# Shaping a minibinder for a Bordetella tetraphosphatase

A proline, flanked by an arginine and an aspartate, marks a surface loop of the symmetrical bis(5'-nucleosyl)-tetraphosphatase from Bordetella parapertussis. This enzyme is the target of a 65-residue helical minibinder. Binding was never measured here: every structure and outcome is a computed prediction.

Target sequence: MKGSIWTIGDVQGCCAPLAELLAHPEIAGDTDSRFWFAGDLVNRGPQSLAVLRRIMAMGERCTAVLGNHDLHLLAAYAGVRKPSKSDTLDEVLQAPDAVDLIDWLRFRPLAHYEAGHLMVHAGVLAKWDVAKTLALAGEVEQALRGPNWRKALQKMYGNEPATWKDDHTGGKRMRVIINALTRIRLCTPSGHMEFATKVAPGAWPAGLVPWFDVPNRATRDVTVVFGHWSTLGLLMRPDVICLDTGCVWGGALSALRLHDRKLVQVKCKRFQDPNGD

Starting binder: EIAEIFIYYYNKPYNPEIYQKYNEFALRYNELVQKPEGELTEEDKEFIKKYQEGFALWMKLREQR

Backbone model:
Amino acid sequence: MKGSIWTIGDVQGCCAPLAELLAHPEIAGDTDSRFWFAGDLVNRGPQSLAVLRRIMAMGERCTAVLGNHDLHLLAAYAGVRKPSKSDTLDEVLQAPDAVDLIDWLRFRPLAHYEAGHLMVHAGVLAKWDVAKTLALAGEVEQALRGPNWRKALQKMYGNEPATWKDDHTGGKRMRVIINALTRIRLCTPSGHMEFATKVAPGAWPAGLVPWFDVPNRATRDVTVVFGHWSTLGLLMRPDVICLDTGCVWGGALSALRLHDRKLVQVKCKRFQDPNGD
Amino acid sequence: EIAEIFIYYYNKPYNPEIYQKYNEFALRYNELVQKPEGELTEEDKEFIKKYQEGFALWMKLREQR
Repeated sequence: MKGSIWTIGDVQGCCAPLAELLAHPEIAGDTDSRFWFAGDLVNRGPQSLAVLRRIMAMGERCTAVLGNHDLHLLAAYAGVRKPSKSDTLDEVLQAPDAVDLIDWLRFRPLAHYEAGHLMVHAGVLAKWDVAKTLALAGEVEQALRGPNWRKALQKMYGNEPATWKDDHTGGKRMRVIINALTRIRLCTPSGHMEFATKVAPGAWPAGLVPWFDVPNRATRDVTVVFGHWSTLGLLMRPDVICLDTGCVWGGALSALRLHDRKLVQVKCKRFQDPNGD
Repeated sequence: EIAEIFIYYYNKPYNPEIYQKYNEFALRYNELVQKPEGELTEEDKEFIKKYQEGFALWMKLREQR
């Protein structure tokens, strides 16, 4: 029997909670365990460098998808975006091994499918089945792995287009793909992405739904595992799993064993105020 | 009730009350399965059984599509 897969929510530079989680007897006791990270390994928390080094050191035991904060680190390293006041990336940018960490990070996928589970950082558009999602993620992955990855990052920022069309090309196409996979939360029932709302489910604007409840979503027959959405928090539906339990904001860091949905959590202290993000 | 919630998610769109109830069941399930069997009440064992049956039903329905 292959080792269990433990999927872990947004670490965001919180290395002490990650170390505590990985030391949990259920996880540490399985020496064949594999780890999936739902993205946002870095930023906001105090130990982004230590997190990257630890996760990179897991080698073949680790699968990590890119989140929006991971892409922001790549953009900051490339000189494409200026760091904000809330960024905690300087340790990584100034590290003697920064080149190795950045190269490792930019080679991570934006989507991963295995054992009936599709992992992305944020979500998928309703028209995208698993094969389409992986193909579109692959277009971005090729750009980030190629020699012009810095130029590709210049084209990725912005909220528009907010809808998918198969005939999109160039930067518009990549931006829609990245925004869905790393930034989406709410959208219209027709799939028009919305990026301003950050409140809990009871306060969402009329006419918006979570991406996973758009009618006829093509990925309803698999389980989509994601993070990114701490105001949604833990969600363990048959067809979707959200594991962003807000560690950096004072919540918890969550690990879920995929085959039986056993949850392990560690409590986190608040490292930043979410309103400062 | 548990089985109905799993079937509800399979066939129904967004409903925040169902999300909350499912999360409550998932958290209770996870608390209980971490306990030694000798510490589980009969009510606890029945809850675990119903939860596992609901999840198994959802997996079976998914495979038939």

Residues numbered up to 65 below belong to the binder, and those above 100 to the target. The proline is Pro238, initially surrounded by Phe6, Tyr9, Tyr22 and Trp58. Each mutant is built on and compared with the working design, the best so far.

## The strand edge and the binder's periphery

Problem: What follows from Tyr9 to Gln in helix 1 and Asn30 to Arg in helix 2?

Solution: The pair is predicted to be neutral and is not kept. Tyr9 rests on Pro238, whereas Gln9 only grazes Arg220. Arg30 trades the asparagine's hydrogen bonds to the Arg261 and Leu263 backbone for bonds to the Leu232 and Leu234 backbone. The binder shifts, and new contacts may offset the losses.

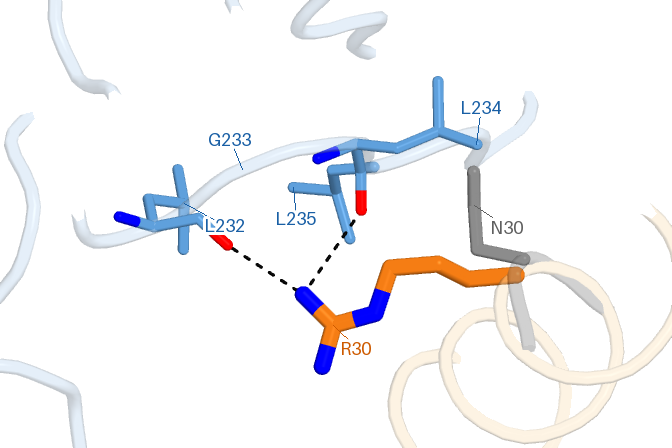
Asn30 to Arg near Leu232 and Leu234, with the old side chain gray, the new one orange and target residues blue. In every panel, a dashed line is a polar contact in that particular model; the text goes by what most predictions agree on, which may be fewer bonds.

Problem: How does the binder fare with Tyr10 to Lys in helix 1 and Gln34 to Arg in helix 2?

Solution: Predicted affinity falls, and the mutant cannot be placed reliably. Tyr10 has no lasting target contact, but Gln34 hydrogen-bonds to the Leu263 backbone. An arginine may be unwelcome so near Lys262, though this is conjecture.

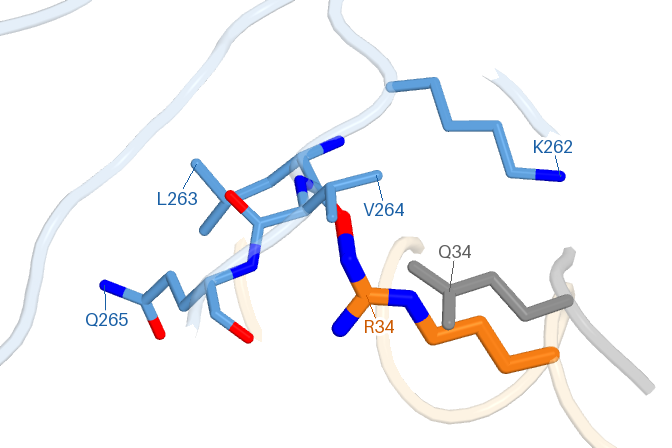
Gln34 to Arg beside Lys262, Leu263 and Gln265.

Problem: What is the effect of Tyr10 to Asn with Arg65 to His at the binder's tail?

Solution: Predicted affinity holds steady, and the starting design stays. Neither residue at position 10 engages the target. His65 gives up the salt bridge to Asp221, and Gln34 loses its backbone bond, suggesting that both are dispensable here.

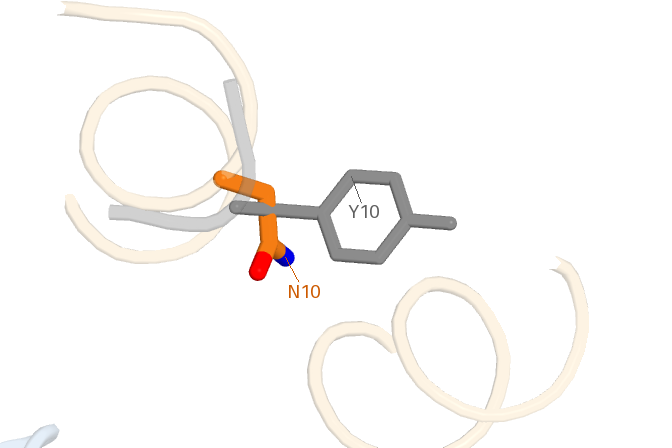
Tyr10 to Asn, with no target residue close enough to show.

## Around Met236 and Arg261

Problem: What comes of Ala26 to Gly in helix 2 and Phe55 to Met in helix 3?

Solution: Predicted affinity rises sharply, and this becomes the working design. Ala26 leans on Met236, which Gly26 hardly reaches. Met55 retains the phenylalanine's contact with Arg261 and adds Asp260. Tyr9 gains a hydrogen bond to Arg237 and Tyr29 settles against Arg261, although bonds to the Leu263 backbone are lost. Less bulk and more flexibility may let the helices seat better, but neither substitution is tested alone.

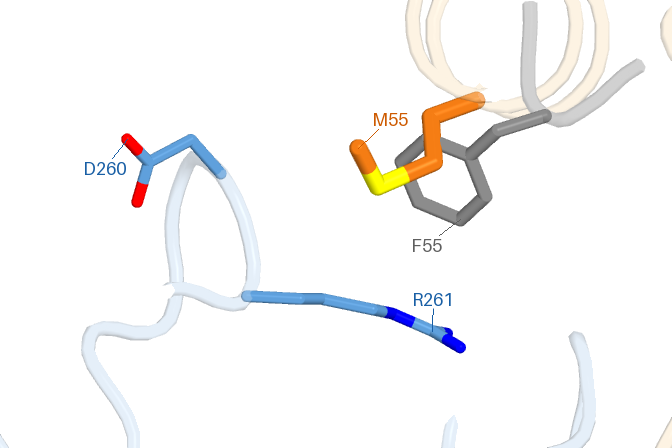
Phe55 to Met next to Asp260 and Arg261.

Problem: How do Leu27 to Ala and Tyr29 to Arg, both in helix 2, affect the design?

Solution: They are predicted to be strongly deleterious, leaving no dependable pose. Leu27 covers Leu234, while Tyr29 lies against Arg261 and hydrogen-bonds to the Asp260 backbone. Alanine would offer less hydrophobic surface, and arginine could repel Arg261.

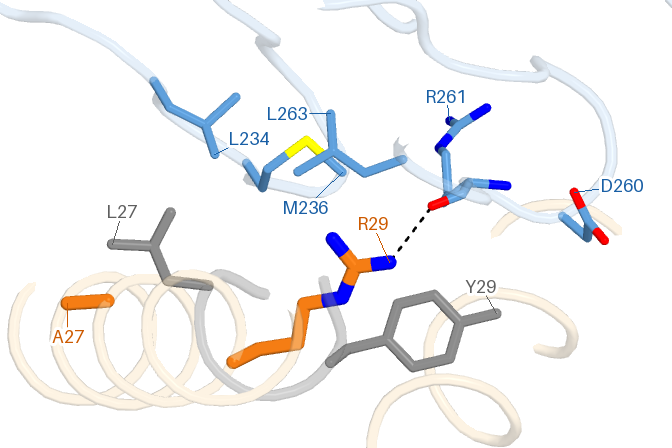
Leu27 to Ala and Tyr29 to Arg near Leu234, Asp260 and Arg261.

Problem: What happens with Tyr22 to Arg and Asn23 to Val, earlier in that helix?

Solution: Predicted affinity falls steeply, and the binder's placement becomes uncertain. Tyr22 touches Pro238; Asn23 nestles against Leu235 and Arg237 and hydrogen-bonds to the Met236 backbone. A valine side chain cannot make that bond, and Arg22 would add positive charge near Arg237. Either could be responsible.

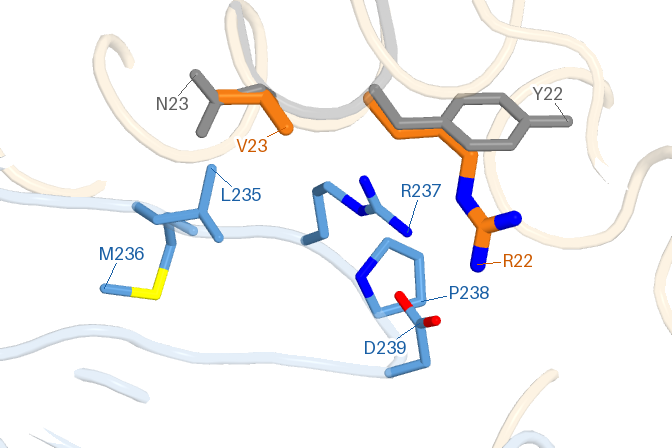
Tyr22 to Arg and Asn23 to Val along Leu235 to Asp239.

## The Asp213 and Asp221 loops

Problem: What results from Tyr19 to Phe in helix 2 and Arg62 to Glu in helix 3?

Solution: A large drop in affinity is predicted. Tyr19 sits against Asp213 and Arg237, which Phe19 merely brushes. Arg62 contacts Asp221 and Val222 and bonds to the Gly116 backbone, whereas Glu62 scarcely meets the target. Repulsion from Asp221 is plausible, though the missing tyrosine hydroxyl may also matter.

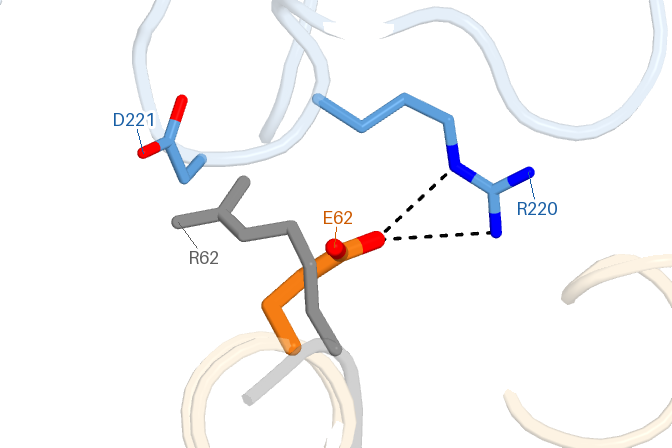
Arg62 to Glu facing Arg220 and Asp221.

Problem: Where do Tyr19 to Gln and, in helix 3, Trp58 to Tyr leave the binder?

Solution: The mutant is predicted to be neutral and is set aside. Gln19 hydrogen-bonds to Asp213 but leaves Arg237. Tyr58 keeps the tryptophan's contact with Pro238, loses Asp239 and bonds to the Arg220 backbone. The pose moves, with gains and losses apparently balancing.

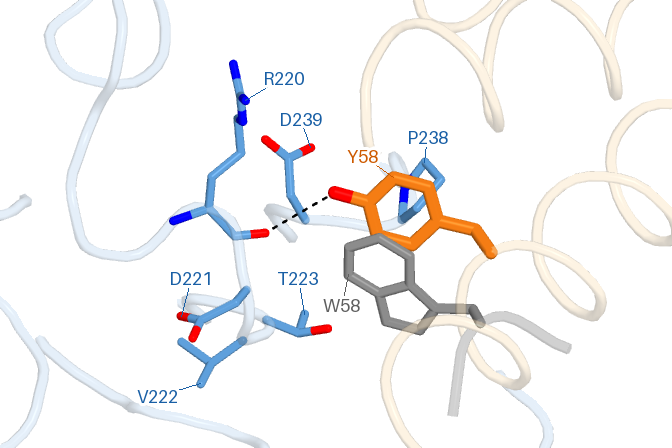
Trp58 to Tyr between Arg220 and Pro238.

Problem: What do Tyr14 to Thr, in the binder's first loop, and Tyr29 to Thr do?

Solution: Affinity is predicted to fall far. Tyr14 spans Asp213 and Pro215, but Thr14 only skims the proline. Thr29 loses the tyrosine's hold on Asp260 and Arg261. The binder shifts, and Tyr9 lets go of Arg237 and Asp239. Threonine may be too short at either position.

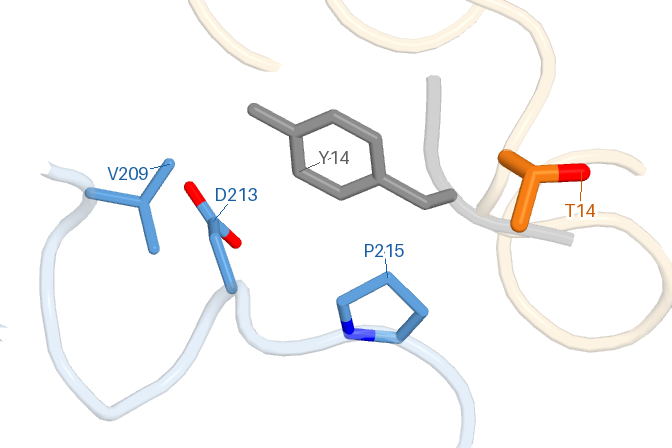
Tyr14 to Thr near Asp213 and Pro215.

## The Leu263 strand and helix 3

Problem: What is the outcome of Asn30 to Met and Gln34 to His?

Solution: The combination is predicted to be deleterious. Met30 preserves packing with Met236 and Leu263 but lacks the asparagine's bond to the Arg261 backbone. Position 34 leaves Leu263, with histidine bonding to the Asp260 and Lys262 backbone. The pose changes and Tyr9 again loses Arg237 and Asp239, so new hydrogen bonds need not mean a net gain.

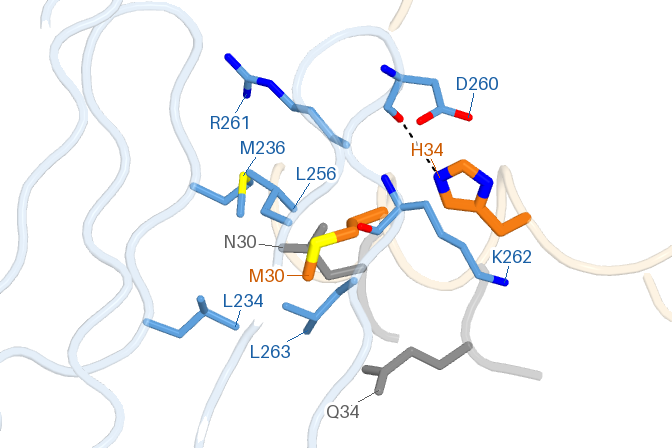
Asn30 to Met and Gln34 to His by Met236 and Asp260 to Leu263.

Problem: How does the design respond to Tyr51 to Ile and Arg62 to Val in helix 3?

Solution: Predicted affinity plunges, and no trustworthy pose emerges. Tyr51 hydrogen-bonds to Arg261, and Arg62 to the Gly116 backbone. Neither hydrocarbon replacement can make such bonds, which may explain the fall.

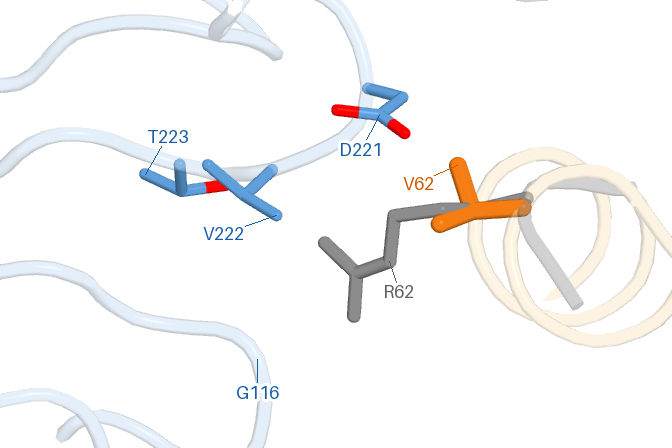
Arg62 to Val near Gly116, Asp221 and Val222.

Problem: What about Phe6 to Tyr in helix 1 with Arg62 to Lys?

Solution: No real change in affinity is predicted, so the working design stands. Either ring at position 6 meets Pro238. Lys62 loses Gly116 and Val222 but stays against Asp221. Set beside the glutamate and valine mutants, this suggests that a long, positive side chain suits the spot.

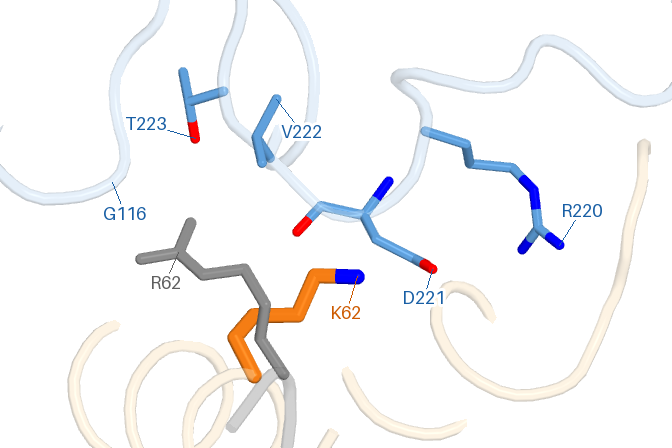
Arg62 to Lys beside Asp221 and Val222.

## Pro238 and the neighboring loops

Problem: What follows when Tyr22 to Ala accompanies Trp58 to Tyr?

Solution: The pair is predicted to be strongly beneficial and is carried forward. Ala22 largely gives up the tyrosine's contact with Pro238. Tyr58 stays on the proline but, unlike tryptophan, misses Asp239, while Arg62 gains a bond to the Val222 backbone. These contacts do little to explain so large a gain. Since Tyr58 appeared earlier in a neutral mutant, relief of crowding by Ala22 is plausible, though unproven.

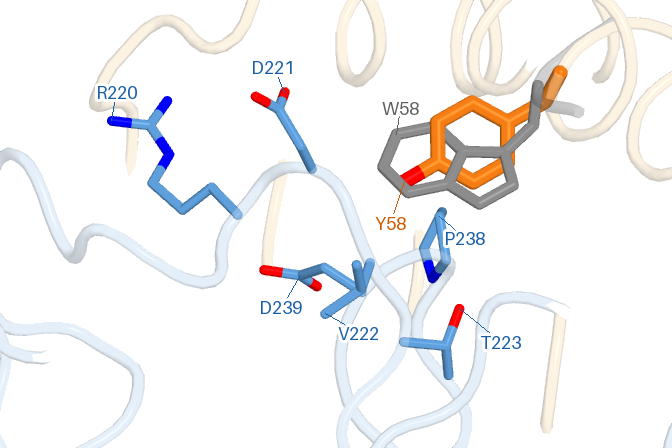
Trp58 to Tyr near Val222, Pro238 and Asp239.

Problem: What is the effect of Tyr14 to Leu with Tyr19 to Arg?

Solution: Predicted affinity rises, and both substitutions are kept. Tyr14 now touches only Pro215; Leu14 reaches Asp213 too. Arg19 retains the tyrosine's packing against Asp213 and Arg237 and adds a salt bridge to the aspartate, which may outweigh the nearby positive charge of Arg237. Their separate contributions are unknown.

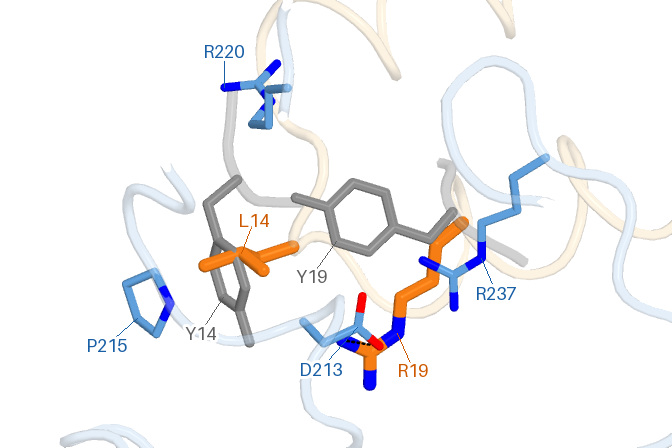
Tyr14 to Leu and Tyr19 to Arg near Asp213, Pro215 and Arg237.

## What the target wants

The best design carries Leu14, Arg19, Ala22, Gly26, Met55 and Tyr58. Its interface is confidently modelled, and its predicted affinity is far above that of the start.

Final binder: EIAEIFIYYYNKPLNPEIRQKANEFGLRYNELVQKPEGELTEEDKEFIKKYQEGMALYMKLREQR

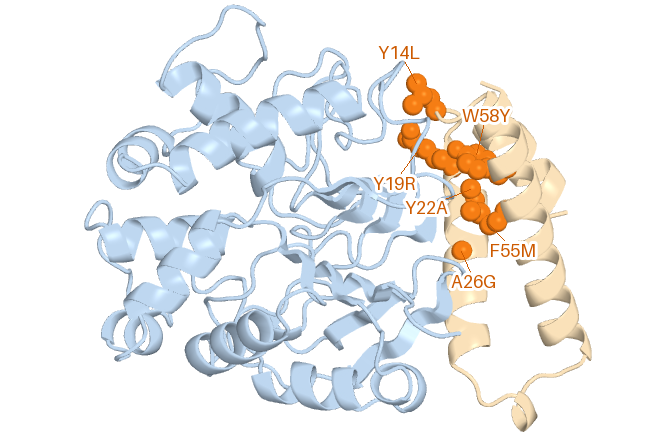
The final complex, with the target pale blue, the binder pale orange and the substituted side chains as orange spheres.

Because substitutions come in pairs, single-position preferences are inferences. The predictions favor aromatic rings at binder positions 6, 9 and 58 around Pro238, flexible Met55 between that proline and Arg261, and small residues at 22 and 26. Leucines at 14 and 27 suit Pro215 and Leu234. Asn23 and Asn30 supply hydrogen bonds to the target's backbone, Gln34 meets Leu263 and Gln265, and Tyr29 and Tyr51 hold Arg261. Long, positive side chains at 19 and 62 complement Asp213 and Asp221.

The predictions disfavor mutants with glutamate or valine at 62, arginine at 22, 29 or 34, threonine at 14 or 29, or alanine at 27. Replacing the hydrogen-bonding side chains at 23, 30 or 51 with nonpolar ones also looks best avoided.